User: The target is the bacterial ribosome maturation factor RimM: MTSMGDGEARRLRVGQVVRPHGVEGRLKVKWLAPDVPVVAKALLYLGEGEGAPALQVAAATPMKPPFVLLAVAGCDTFEAADGLRGATLWMAREALPKLEEGAYYVADLLGMRVETVSGAPLGEVAEVIETGAADVYVVRGAGGELLLPAIREVVRRIDPEARRIVVTPLPGMVG
The starting minibinder is: MGRARIVDEQDPPQIFYIVMEVLGLLAEREGGFELALKNFENMREAYERYKGRFSPEEAEELERRFEEVRERLEARQ

Backbone model:
């Protein structure tokens, strides 16, 4: 059975229900993906797994960031909304907007194989650390862990379909 | 859910500033010391190979930042 690439959707966490808003079933949601718009007809899930219930968004109204007000189908009383307090909200990977060139979702980067332009393997992305200027990839491999800044001089290509990152580290940076 | 980006071309000193900021963060977090120490050594070696390309002002600032990170790592030993 081909598990990962054969039509099966990955899910990424996009928010969390804080509490009911009002008495008609609306939800105050902390939105964790500021570059992913929530629109009417978006399909969310109450968990990562295939068995998690789906929530069909009927309306989304911005609040003070990072919050958004959601109306979801079938949730039209305070009691129904209160039952969702604390729930995590997930979206299918393919439903996420395409990012501009050079931008990637962190969840997609984790686990990618990293190699030099000459093909020498360095390991896999274990963590992405955000800084004020650029992110830094922690790459874990046979020789230990390496820090690679996510800048064009170092990261030459990211191939999400092949799950591969090609880098040109500065001399000394890897060893 | 976070997102990451590849930043456009940076001047060589900025590359070192970025990595040194991460080393400082790692030195403070639980379980981060060994990773920070290993990469500090790597970054110091890379800097020595590149320092002739920096202005005296850039080199002085980079040396100051390397010393700050070294002190934080030594405080954790």
């Amino acid at each position: 059975m081909t598990s990962m690439g054969d039509g099966e959707a990955r899910r990424l966490r996009v928010g969390q229900v804080v509490r009911p808003h009002g008495v008609e079933g609306r939800l105050k949601v902390k939105w964790l993906a500021p570059d992913v718009p929530v629109v009417a007809k978006a399909l969310l899930y109450l968990g990562e797994g295939e068995g998690a219930p789906a929530l069909q968004v009927a309306a989304a109204t911005p609040m003070k960031p990072p919050f958004v007000l959601l109306a979801v189908a079938g949730c039209d009383t305070f009691e129904a909304a209160d039952g969702l307090r604390g729930a995590t909200l997930w979206m299918a990977r393919e439903a996420l907007p395409k990012l501009e060139e050079g931008a990637y979702y962190v969840a997609d980067l984790l686990g990618m194989r990293v190699e030099t332009v000459s093909g020498a393997p360095l390991g896999e992305v274990a963590e992405v650390i955000e800084t004020g200027a650029a992110d830094v990839y922690v790459v874990r491999g046979a020789g230990g862990e390496l820090l690679l800044p996510a800048i064009r001089e170092v990261v030459r290509r990211i191939d999400p379909e092949a799950r591969r990152i090609v880098v040109t580290p500065l001399p000394g940076m890897v060893g | 859910m976070g997102r990451a980006r590849i930043v456009d071309e940076q001047d060589p000193p900025q590359i070192f500033y970025i990595v040194m900021e991460v080393l400082g963060l790692l030195a403070e977090r639980e379980g981060g010391f060994e990773l920070a120490l290993k990469n500090f050594e790597n970054m110091r070696e890379a800097y020595e190979r590149y320092k002739g390309r920096f202005s005296p002002e850039e080199a002085e600032e980079l040396e100051r930042r390397f010393e700050e990170v070294r002190e934080r790592l030594e405080a954790r030993q």
Where do they meet?

Expert: The binder's short strand pairs with the target backbone around Gly102 and Tyr104. Its first helix covers a nonpolar patch including target Ile129, Val136 and Leu147, and its second reaches the target loop from Leu170 to Met173. Every structure and outcome here is computed, with effects inferred by comparing predicted interfaces rather than measured.

User: Evaluate the first step, the replacement G2F, against the starting binder.

Expert: It probably outperforms the start and becomes the running best. Gly2, in the binder's opening loop, offers only a backbone hydrogen bond to target Val106. Phe2 keeps that bond and settles among target Leu12, Val14, Leu32, Ala33, Val36, Leu96 and Tyr105. The ring likely fills a hydrophobic pocket that glycine cannot.

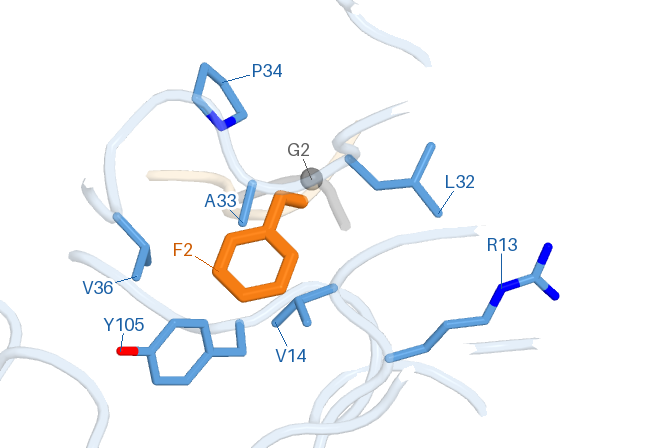
G2F near target Val14, Leu32 and Tyr105, with the old side chain gray, the new one orange and target residues blue. Each close-up shows one of several predicted models, with close polar atoms joined by dashes; the description keeps to bonds found in a majority of the models.

User: Is the interaction likely to be reinforced by R29M with Y50R?

Expert: No, it is likely undermined severely. Binder loop residue Arg29 forms a salt bridge with target Glu127, and Tyr50, in the second helix, rests against target Leu170 and Pro171. The variant cannot be placed reliably, so its contacts are unknown. Losing the charge pair or putting charge on a nonpolar surface could each be responsible.

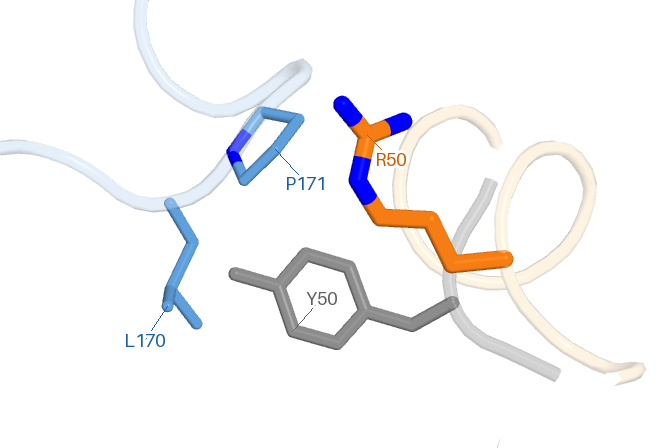
Y50R beside target Leu170 and Pro171, with the variant overlaid on the earlier design's pose.

User: Does V22Y with L35K improve affinity?

Expert: No, predicted affinity drops sharply. Binder Val22, in the first helix, nestles against target Ile129, Val136 and Leu147, while Leu35, in the second, touches target Glu145. Lysine might seem a good partner for glutamate, but no trustworthy arrangement emerges, and this step cannot separate the replacements.

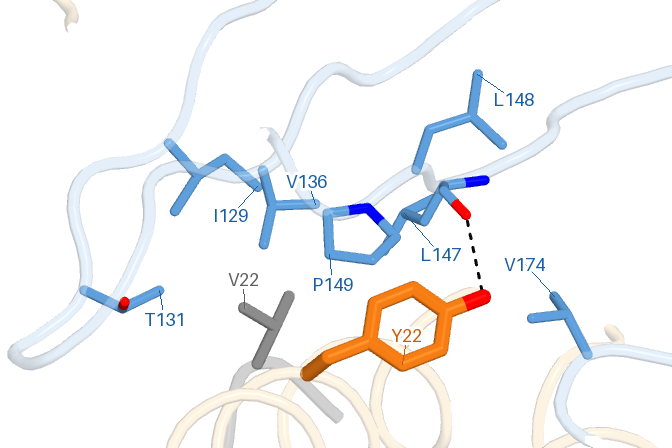
V22Y among target Ile129, Val136 and Leu147.

User: What would you expect from V22Y alone?

Expert: Expect much weaker binding, again with no dependable placement. Tyrosine at binder position 22 is therefore enough to spoil the prediction. Its ring is probably too bulky for the space valine occupies between the helix and target Ile129, Val136 and Leu147.

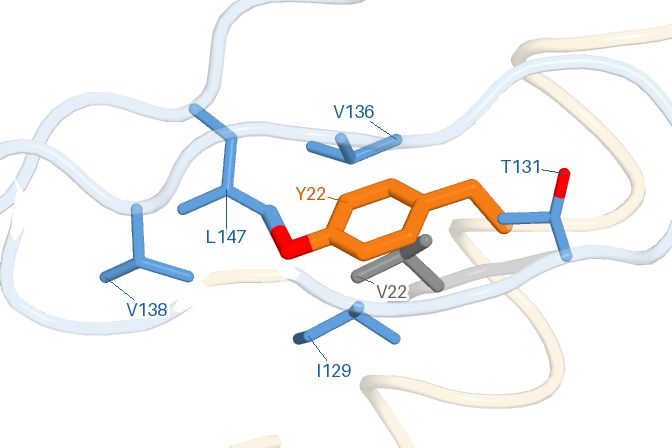
V22Y alone, near target Ile129, Val136 and Leu147.

User: How does R3I with I6V compare with the running best?

Expert: It probably does better, and both strand replacements are kept. Binder Ile3 retains arginine's contact with target Asp35, Leu99 and Tyr105, though the salt bridges to Asp35 and Glu100 go. Binder Val6 keeps the backbone bond to target Gly102 and trades contact with Ile158 for Ala150. Both new residues are beta-branched and suit a strand, but neither can be credited alone.

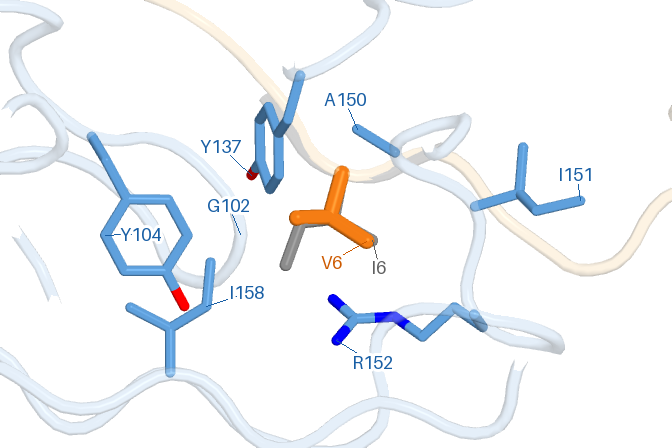
I6V near target Tyr104, Ala150, Ile151 and Ile158.

User: Are M1Q, L23V and R49M likely to reinforce the interaction?

Expert: Yes, likely reinforced, and all three carry forward. At the binder's tip, Gln1 stays against target Val106 and Glu130, loses Val128, and hydrogen-bonds to Asp135, which methionine's side chain cannot do. In the binder's helices, Val23 mostly withdraws from target Leu147, while Met49 keeps arginine's contacts with target Pro171 and Gly172. The new bond is a plausible contributor, though untested separately.

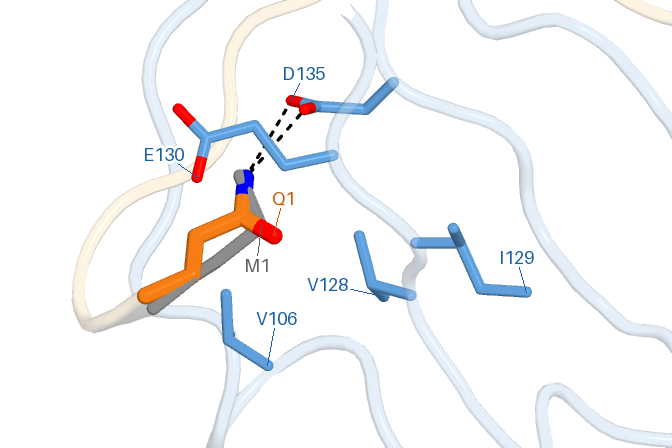
M1Q beside target Val106, Glu130 and Asp135.

User: Does affinity improve with Q10E and A46I?

Expert: No, it is predicted to drop. Binder loop residue Gln10 touches target Ile151, whereas Glu10 has no lasting contact, perhaps because nearby target Glu153 repels it. In the binder's second helix, Ile46 extends alanine's contact with target Gly172 to Leu170 and Met173, yet the pair still falls short.

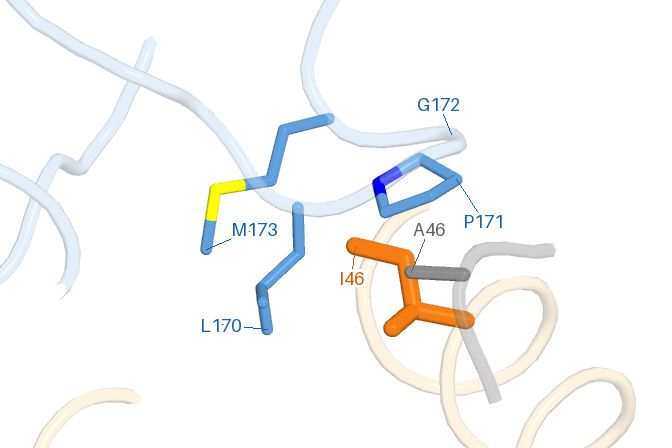
A46I against target Leu170, Gly172 and Met173.

User: What would you expect if A46I came with V22A instead?

Expert: Expect roughly unchanged binding, so the running best stays. Binder Ala22 still meets target Ile129 and Val136 but loses Leu147, while binder Ile46 again adds target Met173. Position 22 seems to tolerate shrinking far better than enlarging. The result also points toward Glu10 as the previous step's problem, although effects could cancel here.

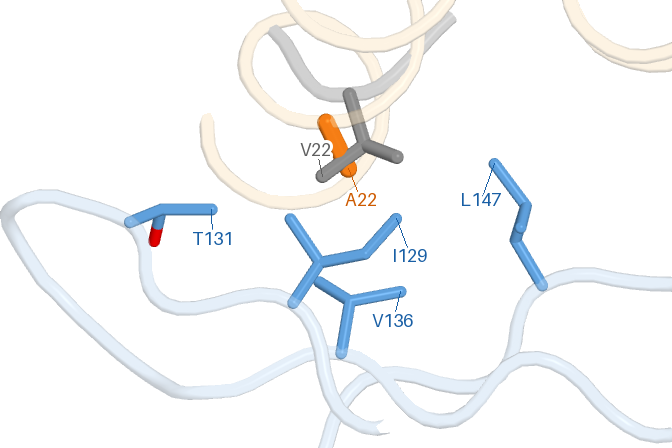
V22A near target Ile129, Val136 and Leu147.

User: Evaluate F2Y, Q10N and E21K against the running best.

Expert: Together they probably underperform it. Binder Tyr2 gains a hydrogen bond to the backbone of target Arg13 and touches Leu32, but loses Leu12, Val14 and Val36. Binder Asn10 lets go of target Ile151, and Lys21, in the first helix, bonds to the backbone of target Thr131, which glutamate only leans on. The new bonds may not repay the lost nonpolar contact.

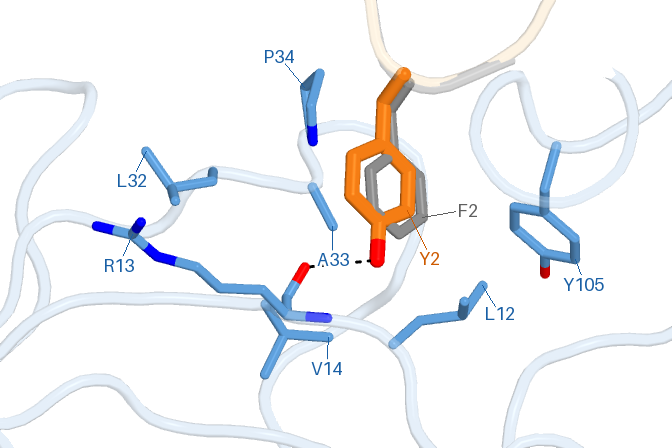
F2Y near target Leu12, Arg13, Val14 and Tyr105.

User: Is the interaction likely to be reinforced by V6I with A46R?

Expert: No, likely left as is, and neither is kept. Binder Ile6 regains target Ile158 and gives up Ala150, while binder Arg46 touches target Pro171 in place of Gly172. Barring cancellation, valine and isoleucine serve similarly at position 6, hinting that R3I mattered more in the earlier gain.

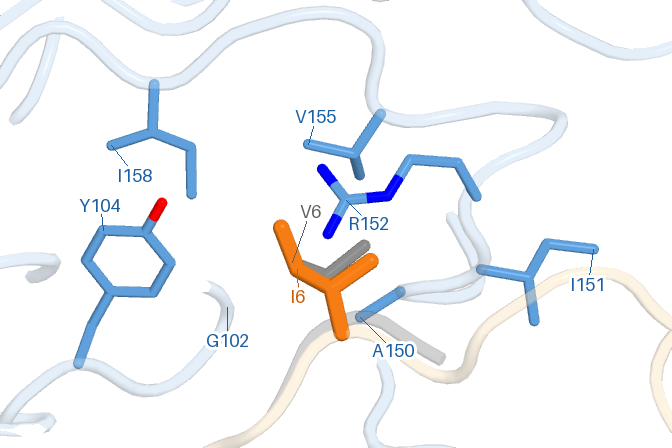
V6I near target Ala150, Val155 and Ile158.

User: Do E21M, L35G and E45D improve affinity?

Expert: No, predicted affinity is steady, so they are set aside. Binder Met21 touches target Thr131 as glutamate does. In the binder's second helix, Gly35 loses target Glu145, and the shorter Asp45 only grazes target Gly172. These original side-chain contacts seem to contribute little.

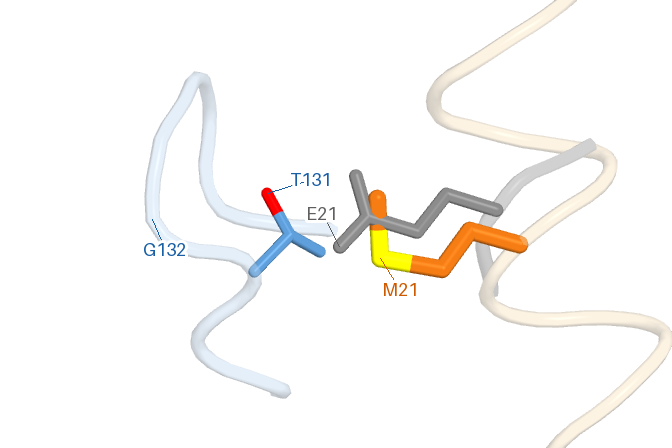
E21M beside target Thr131 and Gly132.

User: What would you expect from K38L with A46G?

Expert: Expect weaker binding, likely. Both lie in the binder's second helix. Lys38 hydrogen-bonds to the backbone of target Gly143, while leucine cannot and merely brushes Glu145. Gly46 gives up most of alanine's contact with target Gly172, and glycine also tends to destabilize helices. Either could account for the decline.

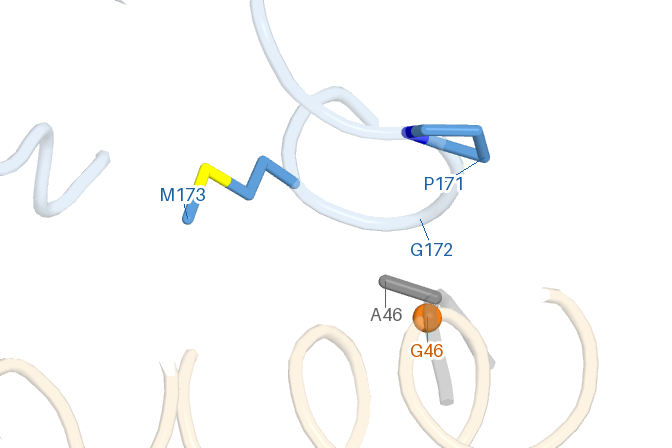
A46G near target Pro171, Gly172 and Met173.

User: How does F2V with F16Y compare with the running best?

Expert: It probably does worse. Binder Val2 keeps the backbone bond to target Val106 and touches Leu32, Ala33 and Tyr105, but no longer reaches Leu12, Val14 or Val36. In the binder's first helix, Tyr16 loses phenylalanine's contact with target Leu170. An underfilled pocket would fit the gain from G2F, though Tyr16 may share the cost.

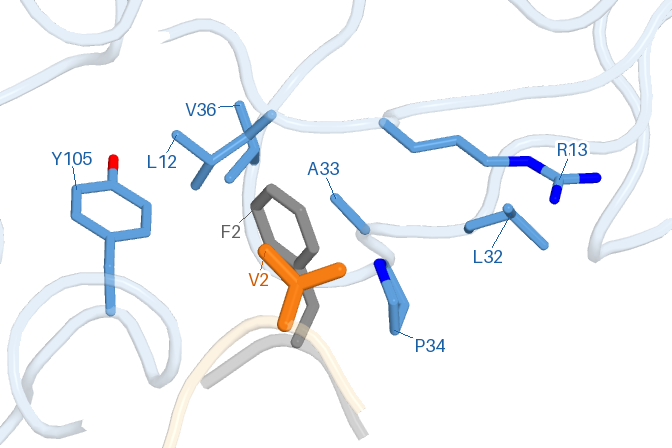
F2V near target Leu12, Ala33, Val36 and Tyr105.

User: Is A4G with D8I likely to reinforce the interaction?

Expert: No, it is likely undermined badly. Binder Gly4 keeps alanine's backbone bond to target Tyr104, and loop residue Ile8, like aspartate, makes only glancing contact with target Arg152. The contacts don't explain so large a fall. Glycine may loosen the strand, or losing a negative charge near Arg152 may matter.

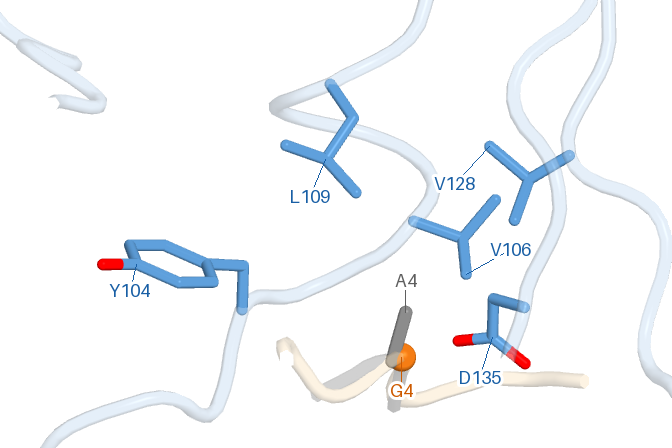
A4G near target Tyr104, Val106 and Asp135.

User: Does V19M improve affinity?

Expert: No, modelled affinity holds steady, and valine stays. In the binder's first helix, Met19 keeps valine's contacts with target Leu147 and Pro149 and adds Val136, while binder Asn39 loses its bond to the backbone of target Glu145. A longer, flexible nonpolar chain apparently fits without net benefit.

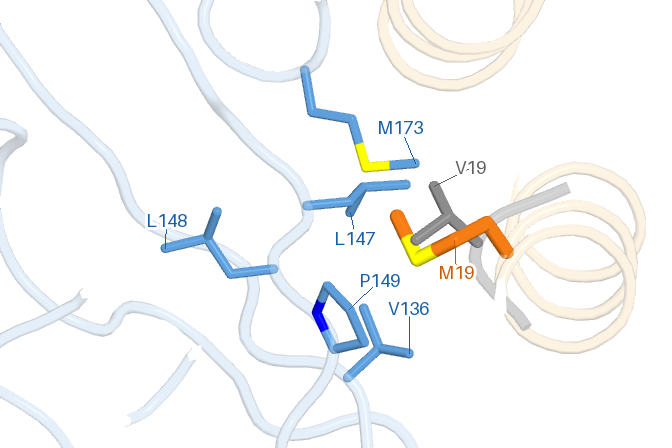
V19M against target Val136, Leu147 and Pro149.

User: What would you expect from E45V?

Expert: Expect about the same binding, so it is not adopted. Binder Glu45 rests against target Gly172, which valine scarcely reaches. As with aspartate earlier, the contact fades at no evident cost, suggesting a peripheral position that needs no charge.

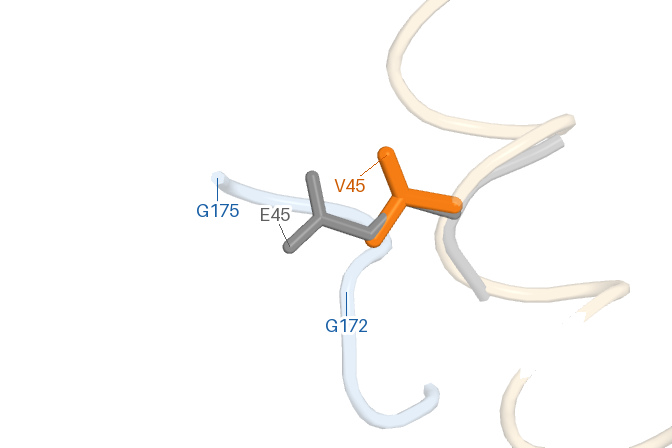
E45V near target Gly172 and Gly175.

User: Evaluate A4K, V6Q and E45N against the running best.

Expert: The combination probably underperforms it. Binder Lys4 keeps its backbone bond and adds salt bridges to target Glu130 and Asp135, but binder Gln1 loses its contacts with those same residues. Binder Gln6 bonds to the backbone of target Val155 while losing the Gly102 backbone bond and contact with Tyr104, Ala150 and Ile151. Binder Asn45 just skims target Gly172. Since position 45 seems tolerant, the strand replacements are the likelier cause.

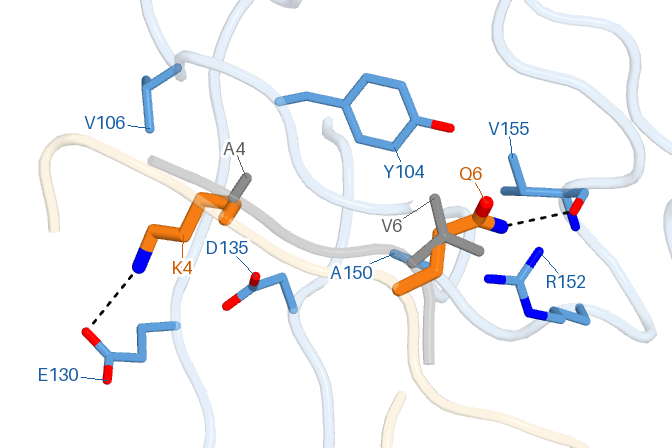
V6Q and A4K near target Tyr104, Glu130, Asp135 and Val155.

User: Is the interaction likely to be reinforced by M20L with L35V?

Expert: Yes, likely reinforced, and both are kept. Position 20, in the binder's first helix, has no persistent target contact with either residue, and binder Val35 touches target Glu145 as leucine does. Elsewhere, binder Arg5 gains a salt bridge to target Asp35, and binder Ile18 reaches target Pro149. Those also appear in the step with V6I and A46R, without benefit, so the contacts leave this gain unexplained.

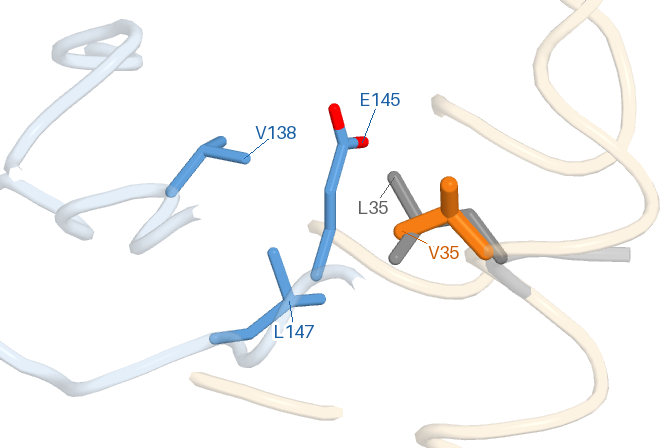
L35V near target Val138, Glu145 and Leu147.

User: Which design is best overall, and what does this target want?

Expert: The best carries M1Q, G2F, R3I, I6V, M20L, L23V, L35V and R49M. It is predicted to bind far better than the start, with a confidently modelled interface.
Its sequence is: QFIARVVDEQDPPQIFYIVLEVVGLLAEREGGFEVALKNFENMREAYEMYKGRFSPEEAEELERRFEEVRERLEARQ

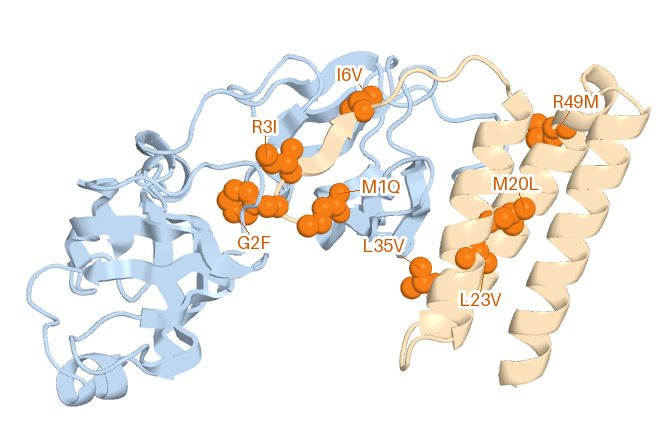
The final complex, with the target pale blue, the binder pale orange and side chains that differ from the start as orange spheres.

The predictions favor phenylalanine at binder position 2, filling the pocket around target Leu12, Val14 and Tyr105, followed by a backbone-paired strand with isoleucine at 3, alanine at 4 and valine or isoleucine at 6. Glutamine at 1 suits target Asp135. Against the patch around target Val136 and Leu147, they favor valine or methionine at binder position 19 and a small nonpolar residue at 22. Binder positions 21, 35 and 45 look more permissive.

The clearest thing to avoid is tyrosine at binder position 22. With less certainty, because these replacements come in combinations, the predictions favor keeping binder Asp8, Gln10, Phe16, Arg29, Lys38 and Tyr50, avoiding glycine at 4 and 46, and not trading nonpolar contact at 2 or 6 for extra hydrogen bonds.